# A nanobody against a nucleotidyl transferase domain-containing protein

The target is a nucleotidyl transferase domain-containing protein from Pseudomonadota.

Target sequence: MKVKTALILCAGLGKRLNPLTLEKPKPLLELNNTTLLENTINLIKKLGIKKIFLNTFHLKDQISDYLKKKKFDISIDIISDGHEILDTGGGIRNMINNSKEKDFLIFNPDTIWDSNYLKSIKQMNEFFENNNIKNILLVVNKKLSFDKKLKGDFNLKKNLLSRNTENEYIYTGCQIFSKDLLNNNQKKIFSVTEIWNELIAKNSLFGFDSSSKFYHLTDLEIYNKLLKDY

Starting nanobody, numbered sequentially along the chain: QVKLEESGGGLVQAGRSLRLSCAASEHLSSFLMMGWFRQAPGKERESVAVIDIDSGDTSYADSVKGRFTISRDNAKKTLYLQMNSLKPEDTAVYYCAASPRRKPGRLSWGQGTQVTVSS

Here is the predicted structure of the unmutated complex.
């Protein structure tokens, strides 16, 4: 893979898991004695990536302490979002500004990543490289979602994403993102969805269909079900 | 440094009510979220209730839903926990905590107030 650096989005407040997440950052919540963050890091390592940036905001001292104790055998740089909420796009820009790389794998740790995603992510990366594109989102049909309340984010036709009144595919939280996508957006605080909306308008937001069952830690109800069933 | 001071704890008979207060040294708008926690003897501290300062949205532990209500008074810089239909299982030291908006590295904590529910 030409992509050599991954980004992990750890700056969220996790409000839908309150009251639990006031005291504990969502990436450090556990399933089967493993944190969401560790699951994500382990998948990144299995992809052969050797460099991680992750951003922090809410309870950032706990995330840094956790990483010091775990001593993962991979280079991890912690990038603080500072004193204000940057949103997803702002956090991505802040991390990318610390790298000389052009293209990044981005992971939301809220998805329970496991080895079933390795093949899909490698195939998505092949598509990205072979087509010289600047973006691609890993999506999954909502029928494969453990959380049946999740509505679709997109429709997918021949690797192009669009939106209609009814949408069949969920964004999994994994994407390939070129820094060139930031060239026309100078905002400090913004959602990555602003970039996606611009790309949809140009018929250039790409998607790759994952065949994997999708487990996302949406809210406290889903977390309690996952603790029992996963 | 943010200071949080709990009050209103005490001994109360099961089935009765109690209201806890948490006075903050700063305007509550300086926080993203505030909440109540409790720790019973020999047990880990558990979250009880949280309020999002911006939206006013509230969340509760299952064990207290329908009995406890979190609220606030911005003018008095005070967070409240109304505890109705108290049970002996509610016996604990209750702590107020806040997530500072500008220094999000850790929570600010109060010193705690004892609530004892007799049967």
């Amino acid at each position: 893979m030409k992509v050599k650096t991954a980004l992990i989005l750890c700056a969220g407040l996790g409000k839908r898991l309150n009251p639990l997440t006031l005291e504990k950052p969502k990436p450090l919540l556990e399933l089967n004695n493993t944190t969401l963050l560790e699951n994500t890091i382990n998948l990144i390592k299995k992809l052969g990536i050797k460099k991680i940036f992750l951003n922090t905001f809410h309870l950032k001292d706990q995330i840094s302490d956790y990483l010091k104790k775990k001593k993962f055998d991979i280079s991890i740089d912690i990038i603080s979002d500072g004193h204000e909420i940057l949103d997803t796009g702002g956090g991505i820009r802040n991390m990318i500004n610390n790298s000389k790389e052009k293209d990044f794998l981005i992971f939301n740790p809220d998805t329970i990543w496991d080895s079933n995603y390795l093949k899909s992510i490698k195939q998505m990366n092949e598509f990205f490289e072979n087509n010289n594109i600047k973006n691609i989102l890993l999506v999954v049909n909502k029928k494969l979602s453990f959380d049946k309340k999740l509505k679709g984010d997109f429709n997918l036709k021949k690797n192009l994403l669009s939106r209609n009144t009814e949408n069949e595919y969920i964004y999994t939280g994994c994407q390939i993102f070129s820094k060139d996508l930031l060239n026309n957006n100078q905002k400090k605080i913004f959602s990555v969805t602003e970039i996606w909306n611009e790309l949809i308008a140009k018929n250039s937001l790409f998607g790759f269909d994952s065949s994997s069952k999708f487990y996302h830690l949406t809210d406290l109800e889903i977390y309690n079900k996952l603790l029992k069933d996963y | 440094q943010v200071k949080l001071e709990e009050s209103g704890g005490g001994l109360v008979q099961a089935g009765r009510s109690l209201r806890l207060s948490c006075a903050a040294s700063e305007h509550l708008s300086s926080f993203l979220m505030m909440g109540w926690f409790r720790q019973a003897p020999g047990k880990e501290r558990e979250s009880v209730a949280v309020i999002d300062i911006d939206s006013g949205d509230t969340s509760y532990a299952d064990s207290v839903k329908g009995r406890f209500t979190i609220s606030r008074d911005n003018a008095k810089k005070t967070l409240y926990l109304q505890m109705n239909s108290l049970k002996p299982e509610d016996t604990a030291v209750y702590y107020c905590a806040a997530s500072p908006r500008r220094k999000p590295g850790r929570l600010s904590w109060g010193q705690g107030t004892q609530v004892t529910v007799s049967s």

All structures and outcomes here were computed, not measured by experiment.

## CDR1 and CDR3 around the target's Leu22

The first step gave the binder isoleucine in place of Leu32, aspartate in place of Met33 and leucine in place of Ser99. Leu32 had rested on the target's Phe57 and Met33 on its Leu22, while Ser99 only grazed its Leu22 and His58. The variant ranked far lower than the start and could not be placed reliably on the target. A negative charge beside a leucine may have been costly, though no swap was tested separately.

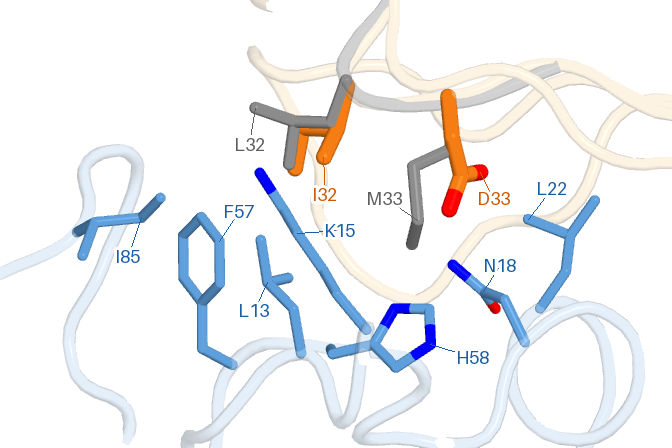
Aspartate at binder position 33 and isoleucine at 32, overlaid on the earlier pose near the target's Leu22 and Phe57, with old side chains gray, new ones orange and target residues blue. In every panel, a dashed line is a polar contact in that particular model; the text follows the consensus of the predictions, so the two can differ.

Step 2, again from the start, put glutamine in place of Met33, serine in place of Gly105 and lysine in place of Arg106. Gly105 had made backbone hydrogen bonds with the target's Lys60 and Asp61, and Arg106 a salt bridge with that aspartate. Predicted binding was greatly reduced, and no dependable complex emerged. Glycine permits backbone angles that serine resists, so the loop may have lost its fit.

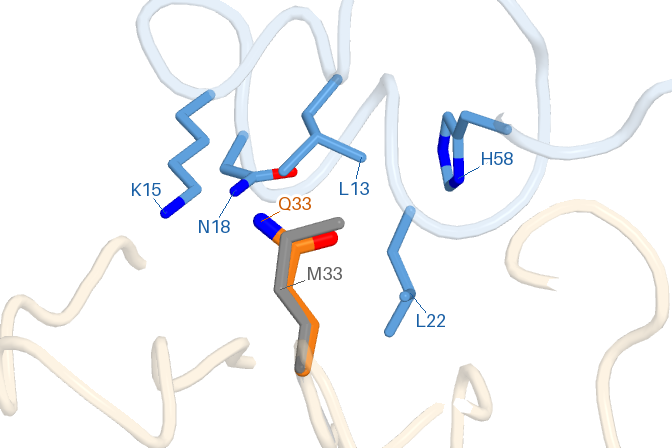
Glutamine at binder position 33, overlaid on the earlier pose near the target's Asn18, Leu22 and His58.

Step 3 combined tyrosine in place of Arg101, serine in place of Gly105 and tyrosine in place of Leu107. Arg101 had brushed the target's Phe57 and His83, while Leu107 lay against its Leu22, Glu23 and Leu59. By the model, this variant was far less likely to bind, and its position was uncertain. Serine at 105 was again a suspect, but either bulky ring could also have interfered.

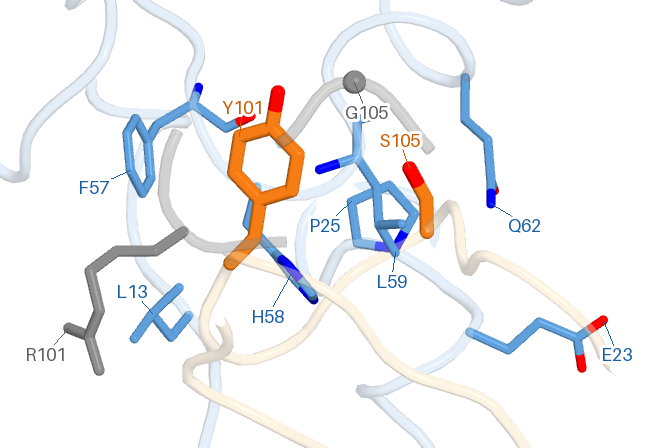
Serine at binder position 105 and tyrosine at 101, overlaid on the earlier pose near the target's Phe57, His58 and Leu59.

Step 4 placed arginine in place of Met33, aspartate in place of Ser55 and leucine in place of Ser99. Met33 had touched the target's Leu22, Ser55 had no steady partner, and Ser99 was at the edge of contact. Predicted binding improved, and all three swaps were carried forward in the best design so far.

Arg33 lay against the target's Leu22 and His58 and hydrogen-bonded to its Asn18, His58 and Leu13 backbone. Asp55 formed a salt bridge with the target's Lys15, and Leu99 met its His58. Elsewhere, the binder's Arg102 settled against the target's His83, while its Arg45 lost a salt bridge to the target's Glu23 and its Leu107 drew away from the target's Glu23 and Leu59. Arginine plausibly suited a site with both greasy and polar partners, but the gain belonged to the swaps as a group.

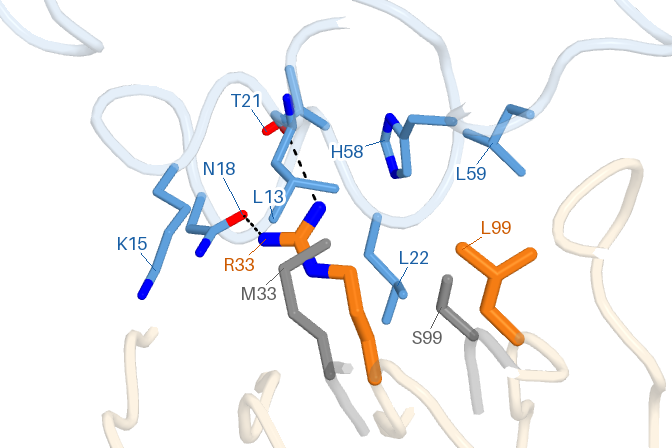
Arginine at binder position 33 and leucine at 99, with the target's Leu13, Asn18, Leu22 and His58.

Step 5 tried isoleucine alone in place of Leu32, the neighbor of the target's Phe57. Predicted binding was essentially unchanged, and leucine stayed. Ile32 reached the target's Leu13 as well as Phe57. The binder's Leu107 regained the target's Leu59, while its Arg102 stopped leaning on the target's His83. Either aliphatic shape seemed acceptable at 32, so this swap was an unlikely culprit in step 1.

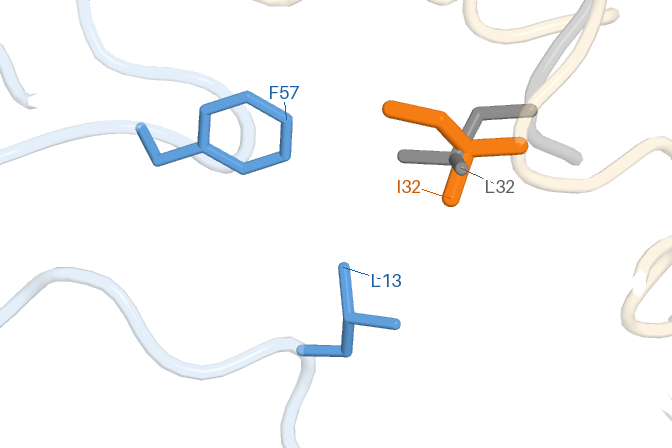
Isoleucine at binder position 32, with the target's Leu13 and Phe57.

## CDR2 at the target's Lys15 and Asn18, and the flanking loops

Step 6 introduced tyrosine in place of Gly35, glutamine in place of Asp52 and methionine in place of Leu107. Gly35 had skimmed the target's Leu22, Leu107 had pressed against it, and Asp52 had formed a salt bridge with the target's Lys15. The variant ranked far below the best design so far, with no trustworthy placement. A large ring may not have fitted where glycine sat, and glutamine removed a charge complementary to the lysine.

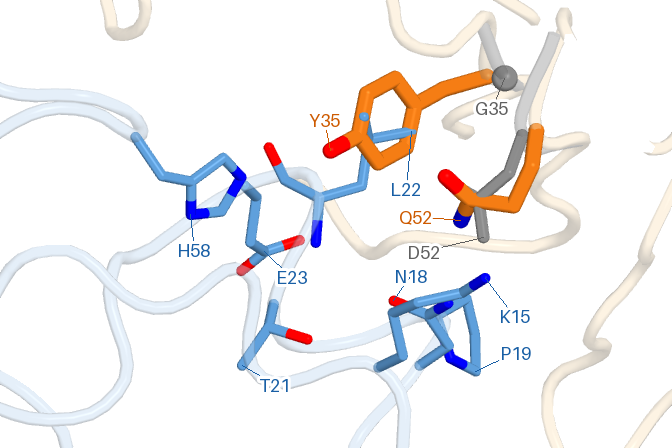
Glutamine at binder position 52 and tyrosine at 35, overlaid on the earlier pose near the target's Lys15, Asn18 and Leu22.

Step 7 was a single swap, tyrosine in place of the binder's Ser59, which sat against the target's Asn18. The model expected it to hurt greatly. Tyrosine still touched Asn18, while the binder's Arg33 lost its hydrogen bond to that residue and moved against the target's Leu13. The ring may have crowded the site, although these contacts did not explain so large a drop.

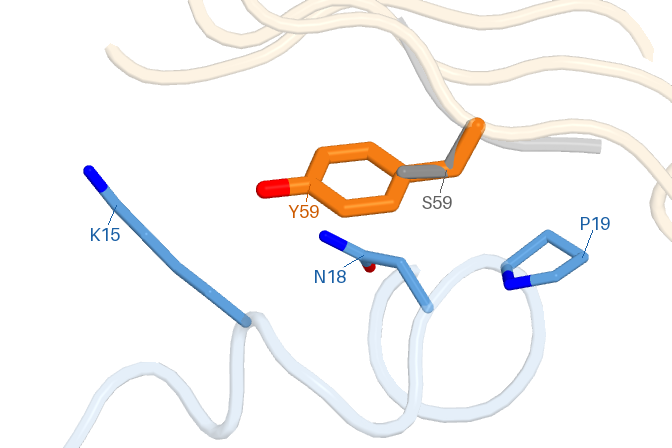
Tyrosine at binder position 59, with the target's Lys15, Asn18 and Pro19.

Step 8 gave the binder serine in place of Asp55, glutamate in place of Asp57 and arginine in place of Pro104. Both aspartates had paired with the target's Lys15. Pro104 had rested on the target's Phe57 and shared a backbone hydrogen bond with its Leu59. Predicted binding fell sharply, leaving the arrangement of the complex in doubt. Losing an acidic partner for the lysine, losing proline's rigidity, or both could have been responsible.

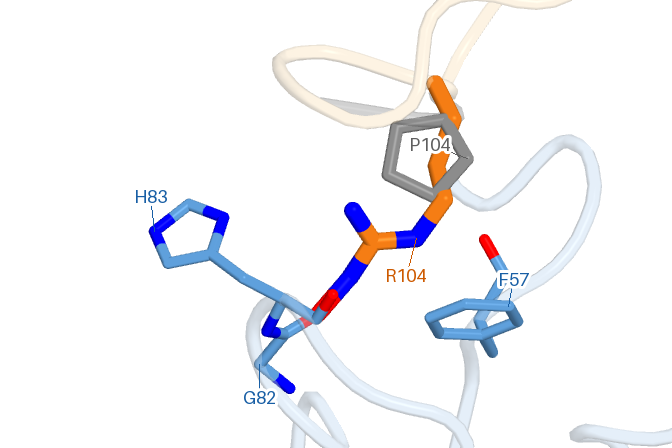
Arginine at binder position 104, with the target's Phe57, Gly82 and His83.

Step 9 put isoleucine in place of Leu107, which touched the target's Leu22. The variant was much less likely to bind, by the model, and found no convincing position. The two residues are equal in size and similarly hydrophobic, so shape probably mattered: isoleucine branches closer to the backbone. An exchange tolerated at position 32 was costly here.

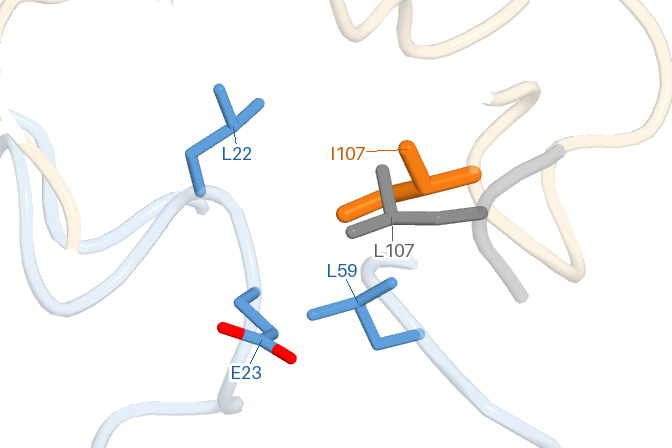
Isoleucine at binder position 107, with the target's Leu22, Glu23 and Leu59.

Step 10 tested glutamate in place of Asp52, a salt-bridge partner of the target's Lys15. It ranked higher and became the best design so far, with Glu52 added to the swaps from step 4. Glutamate still lay against Lys15, but exchanged the salt bridge for a hydrogen bond to the target's Asn18. The binder's Arg33 released Asn18 and leaned on the target's Leu13. The extra methylene probably let the acid reach the asparagine while the binder's Asp55 went on pairing with the lysine. Arg33 had shifted similarly in step 7, so that shift alone was unlikely to explain either outcome.

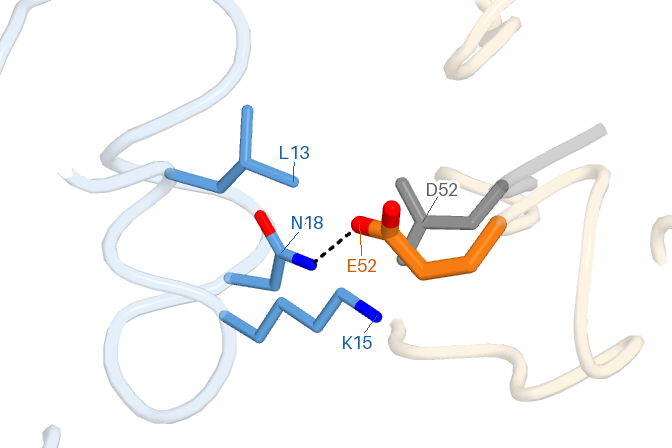
Glutamate at binder position 52, with the target's Leu13, Lys15 and Asn18.

Step 11 tried histidine in place of the binder's Ser59, still beside the target's Asn18. Predicted binding was reduced, so serine remained. Histidine kept that contact and added none. Both rings tried here had ranked lower, which suggested a preference for a small side chain.

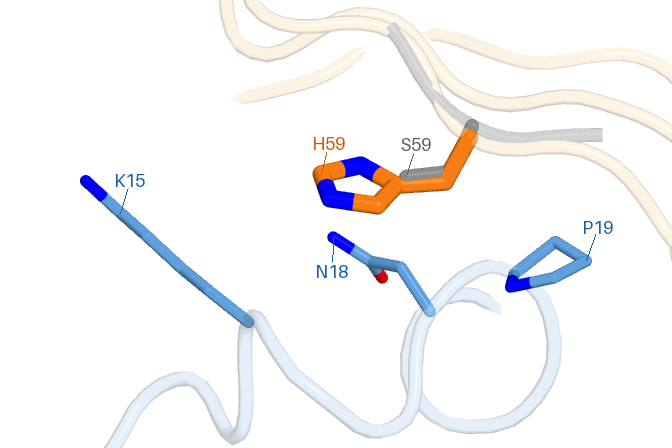
Histidine at binder position 59, with the target's Lys15, Asn18 and Pro19.

## CDR3 and position 33 around the target's Phe57 and His58

Step 12 brought phenylalanine in place of Arg33, asparagine in place of Arg102 and valine in place of Pro104. Arg33 had been hydrogen-bonding to the target's His58 and the backbone of its Leu13 and Thr21. Arg102 had lain against the target's His83, with a backbone hydrogen bond, and Pro104 against its Phe57. The variant ranked far lower and could not be positioned with confidence. Phenylalanine cannot supply arginine's hydrogen bonds, but the CDR3 swaps may also have contributed.

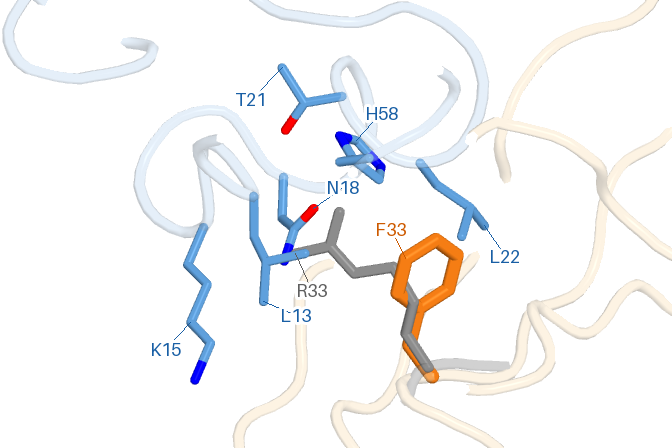
Phenylalanine at binder position 33, overlaid on the earlier pose near the target's Leu13, Thr21, Leu22 and His58.

Step 13 placed asparagine in place of Arg101, which made only glancing contact with the target's Phe57 and His83. Predicted binding was greatly reduced. Asparagine made the same faint contacts, so these did not explain the result. Arginine may have supported the loop's shape or contributed through its charge.

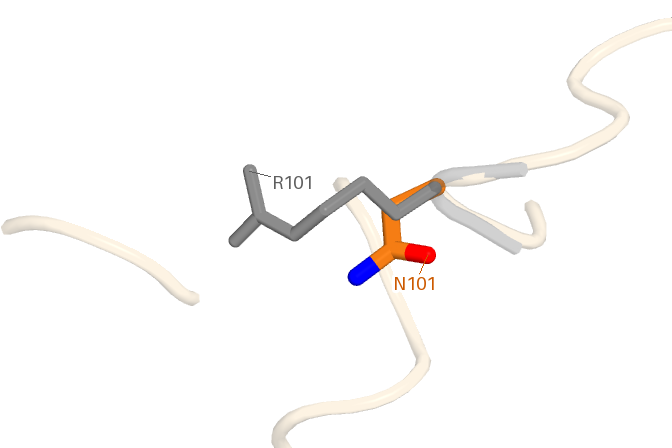
Asparagine at binder position 101, with no target residue close enough to be drawn.

Step 14 put glutamate in place of Pro104, which rested on the target's Phe57 and bonded to its Leu59 backbone. The swap was expected to hurt badly, and no reliable complex was found. Proline restrains the backbone and offers a nonpolar face to an aromatic ring. The loss of one or both features could also fit the results with arginine and valine, though those came with other swaps.

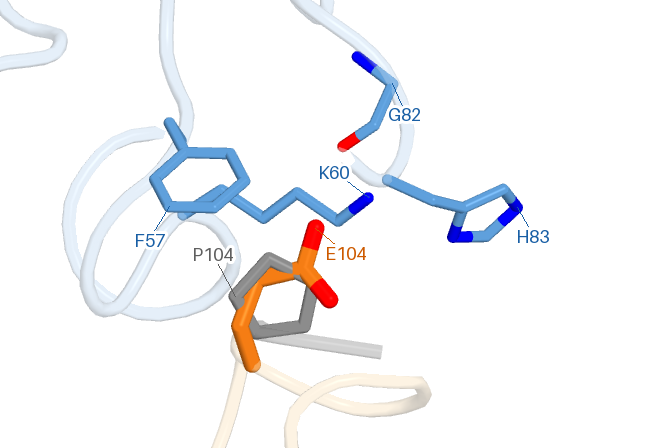
Glutamate at binder position 104, with the target's Phe57, Lys60 and His83.

Step 15 combined tyrosine in place of Arg33, isoleucine in place of Leu99 and lysine in place of Arg106. Arg33 had its hydrogen bonds around the target's Leu22, Leu99 lightly touched the target's His58 and Leu59, and Arg106 paired with its Asp61. By the model, binding became far less likely, and the placement was unresolved. Lysine preserved the charge at 106, but neither it nor tyrosine reproduced arginine's flat, hydrogen-bonding tip, which may have mattered at either site.

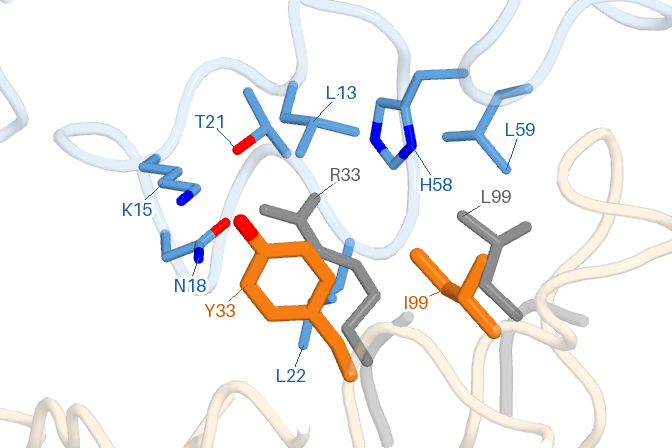
Tyrosine at binder position 33 and isoleucine at 99, with the target's Leu13, Leu22, His58 and Leu59.

Step 16 used asparagine in place of Arg101, isoleucine in place of Arg106 and glutamine in place of Leu107. Arg101 had been peripheral, Arg106 had bridged to the target's Asp61, and Leu107 had nestled against its Leu22 and Leu59. The variant ranked far lower, without a credible position on the target. Asparagine at 101 had caused a large drop by itself, so the cost of removing the salt bridge and the hydrophobic contact could not be judged.

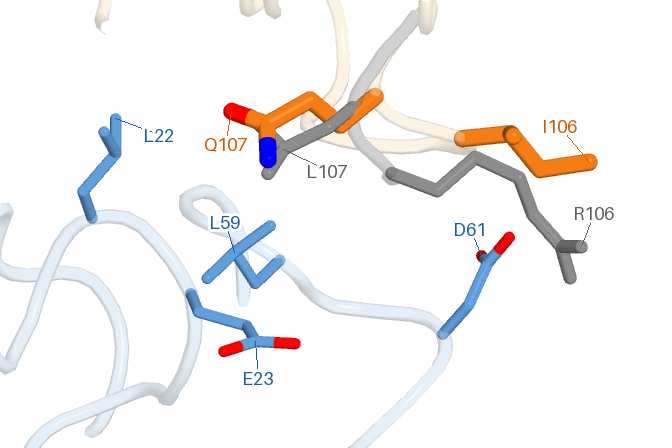
Glutamine at binder position 107 and isoleucine at 106, overlaid on the earlier pose near the target's Leu22, Leu59 and Asp61.

Step 17 introduced tyrosine in place of Arg33, glutamine in place of Arg102 and tyrosine in place of Leu107. Arg33 and Leu107 had both touched the target's Leu22, and Arg102 its His83. Predicted binding was again greatly reduced, and the complex was poorly defined. Rings at both positions may have crowded that leucine, though the effect of the glutamine could not be separated.

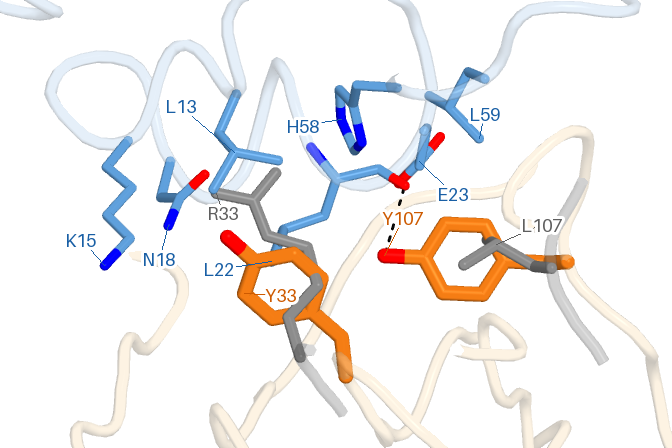
Tyrosine at binder positions 33 and 107, with the target's Leu22, Glu23, His58 and Leu59.

## What this target wants from a binder

The best design overall came from step 10 and carried Arg33, Glu52, Asp55 and Leu99. It ranked far higher than the start, and its interface was predicted with confidence.

Final nanobody: QVKLEESGGGLVQAGRSLRLSCAASEHLSSFLRMGWFRQAPGKERESVAVIEIDDGDTSYADSVKGRFTISRDNAKKTLYLQMNSLKPEDTAVYYCAALPRRKPGRLSWGQGTQVTVSS

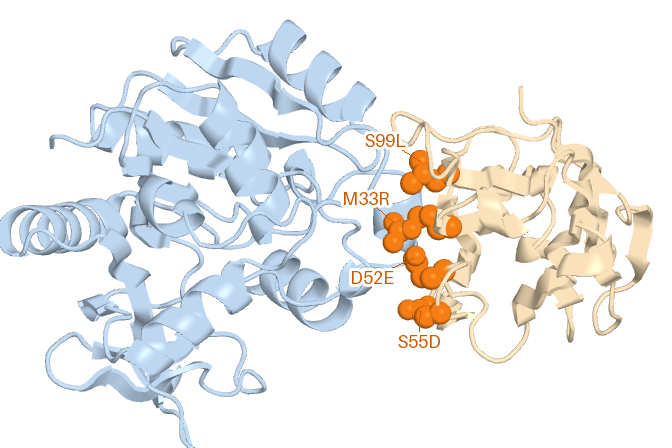
The whole final complex, with the target pale blue, the binder pale orange and side chains that differ from the start as orange spheres.

The predictions favored a hydrophobic surround for the target's Leu22, supplied by the binder's Phe37, Val50 and Leu107. They also favored Arg33, which joined nonpolar contact to hydrogen bonding, although its benefit was never isolated. Near the target's Lys15 and Asn18, they favored acids of suitable reach, Glu52 and Asp55, beside a small Ser59. In the framework, the binder's Ser47 bonded to the target's Pro19 backbone, and its Arg45 again paired with the target's Glu23.

Leucine or isoleucine at 32 suited the target's Phe57. In CDR3, the predictions favored keeping Arg101, Arg102 against the target's His83, Pro104 and Gly105 along its backbone from Leu59 to Asp61, and Arg106 opposite that aspartate. The clearest things to avoid, each predicted to hurt on its own, were aromatic rings at 59, asparagine at 101, glutamate at 104 and isoleucine at 107. The case against rings at 33 and 35, and against replacing Arg102, Gly105 or Arg106, rested only on combined swaps.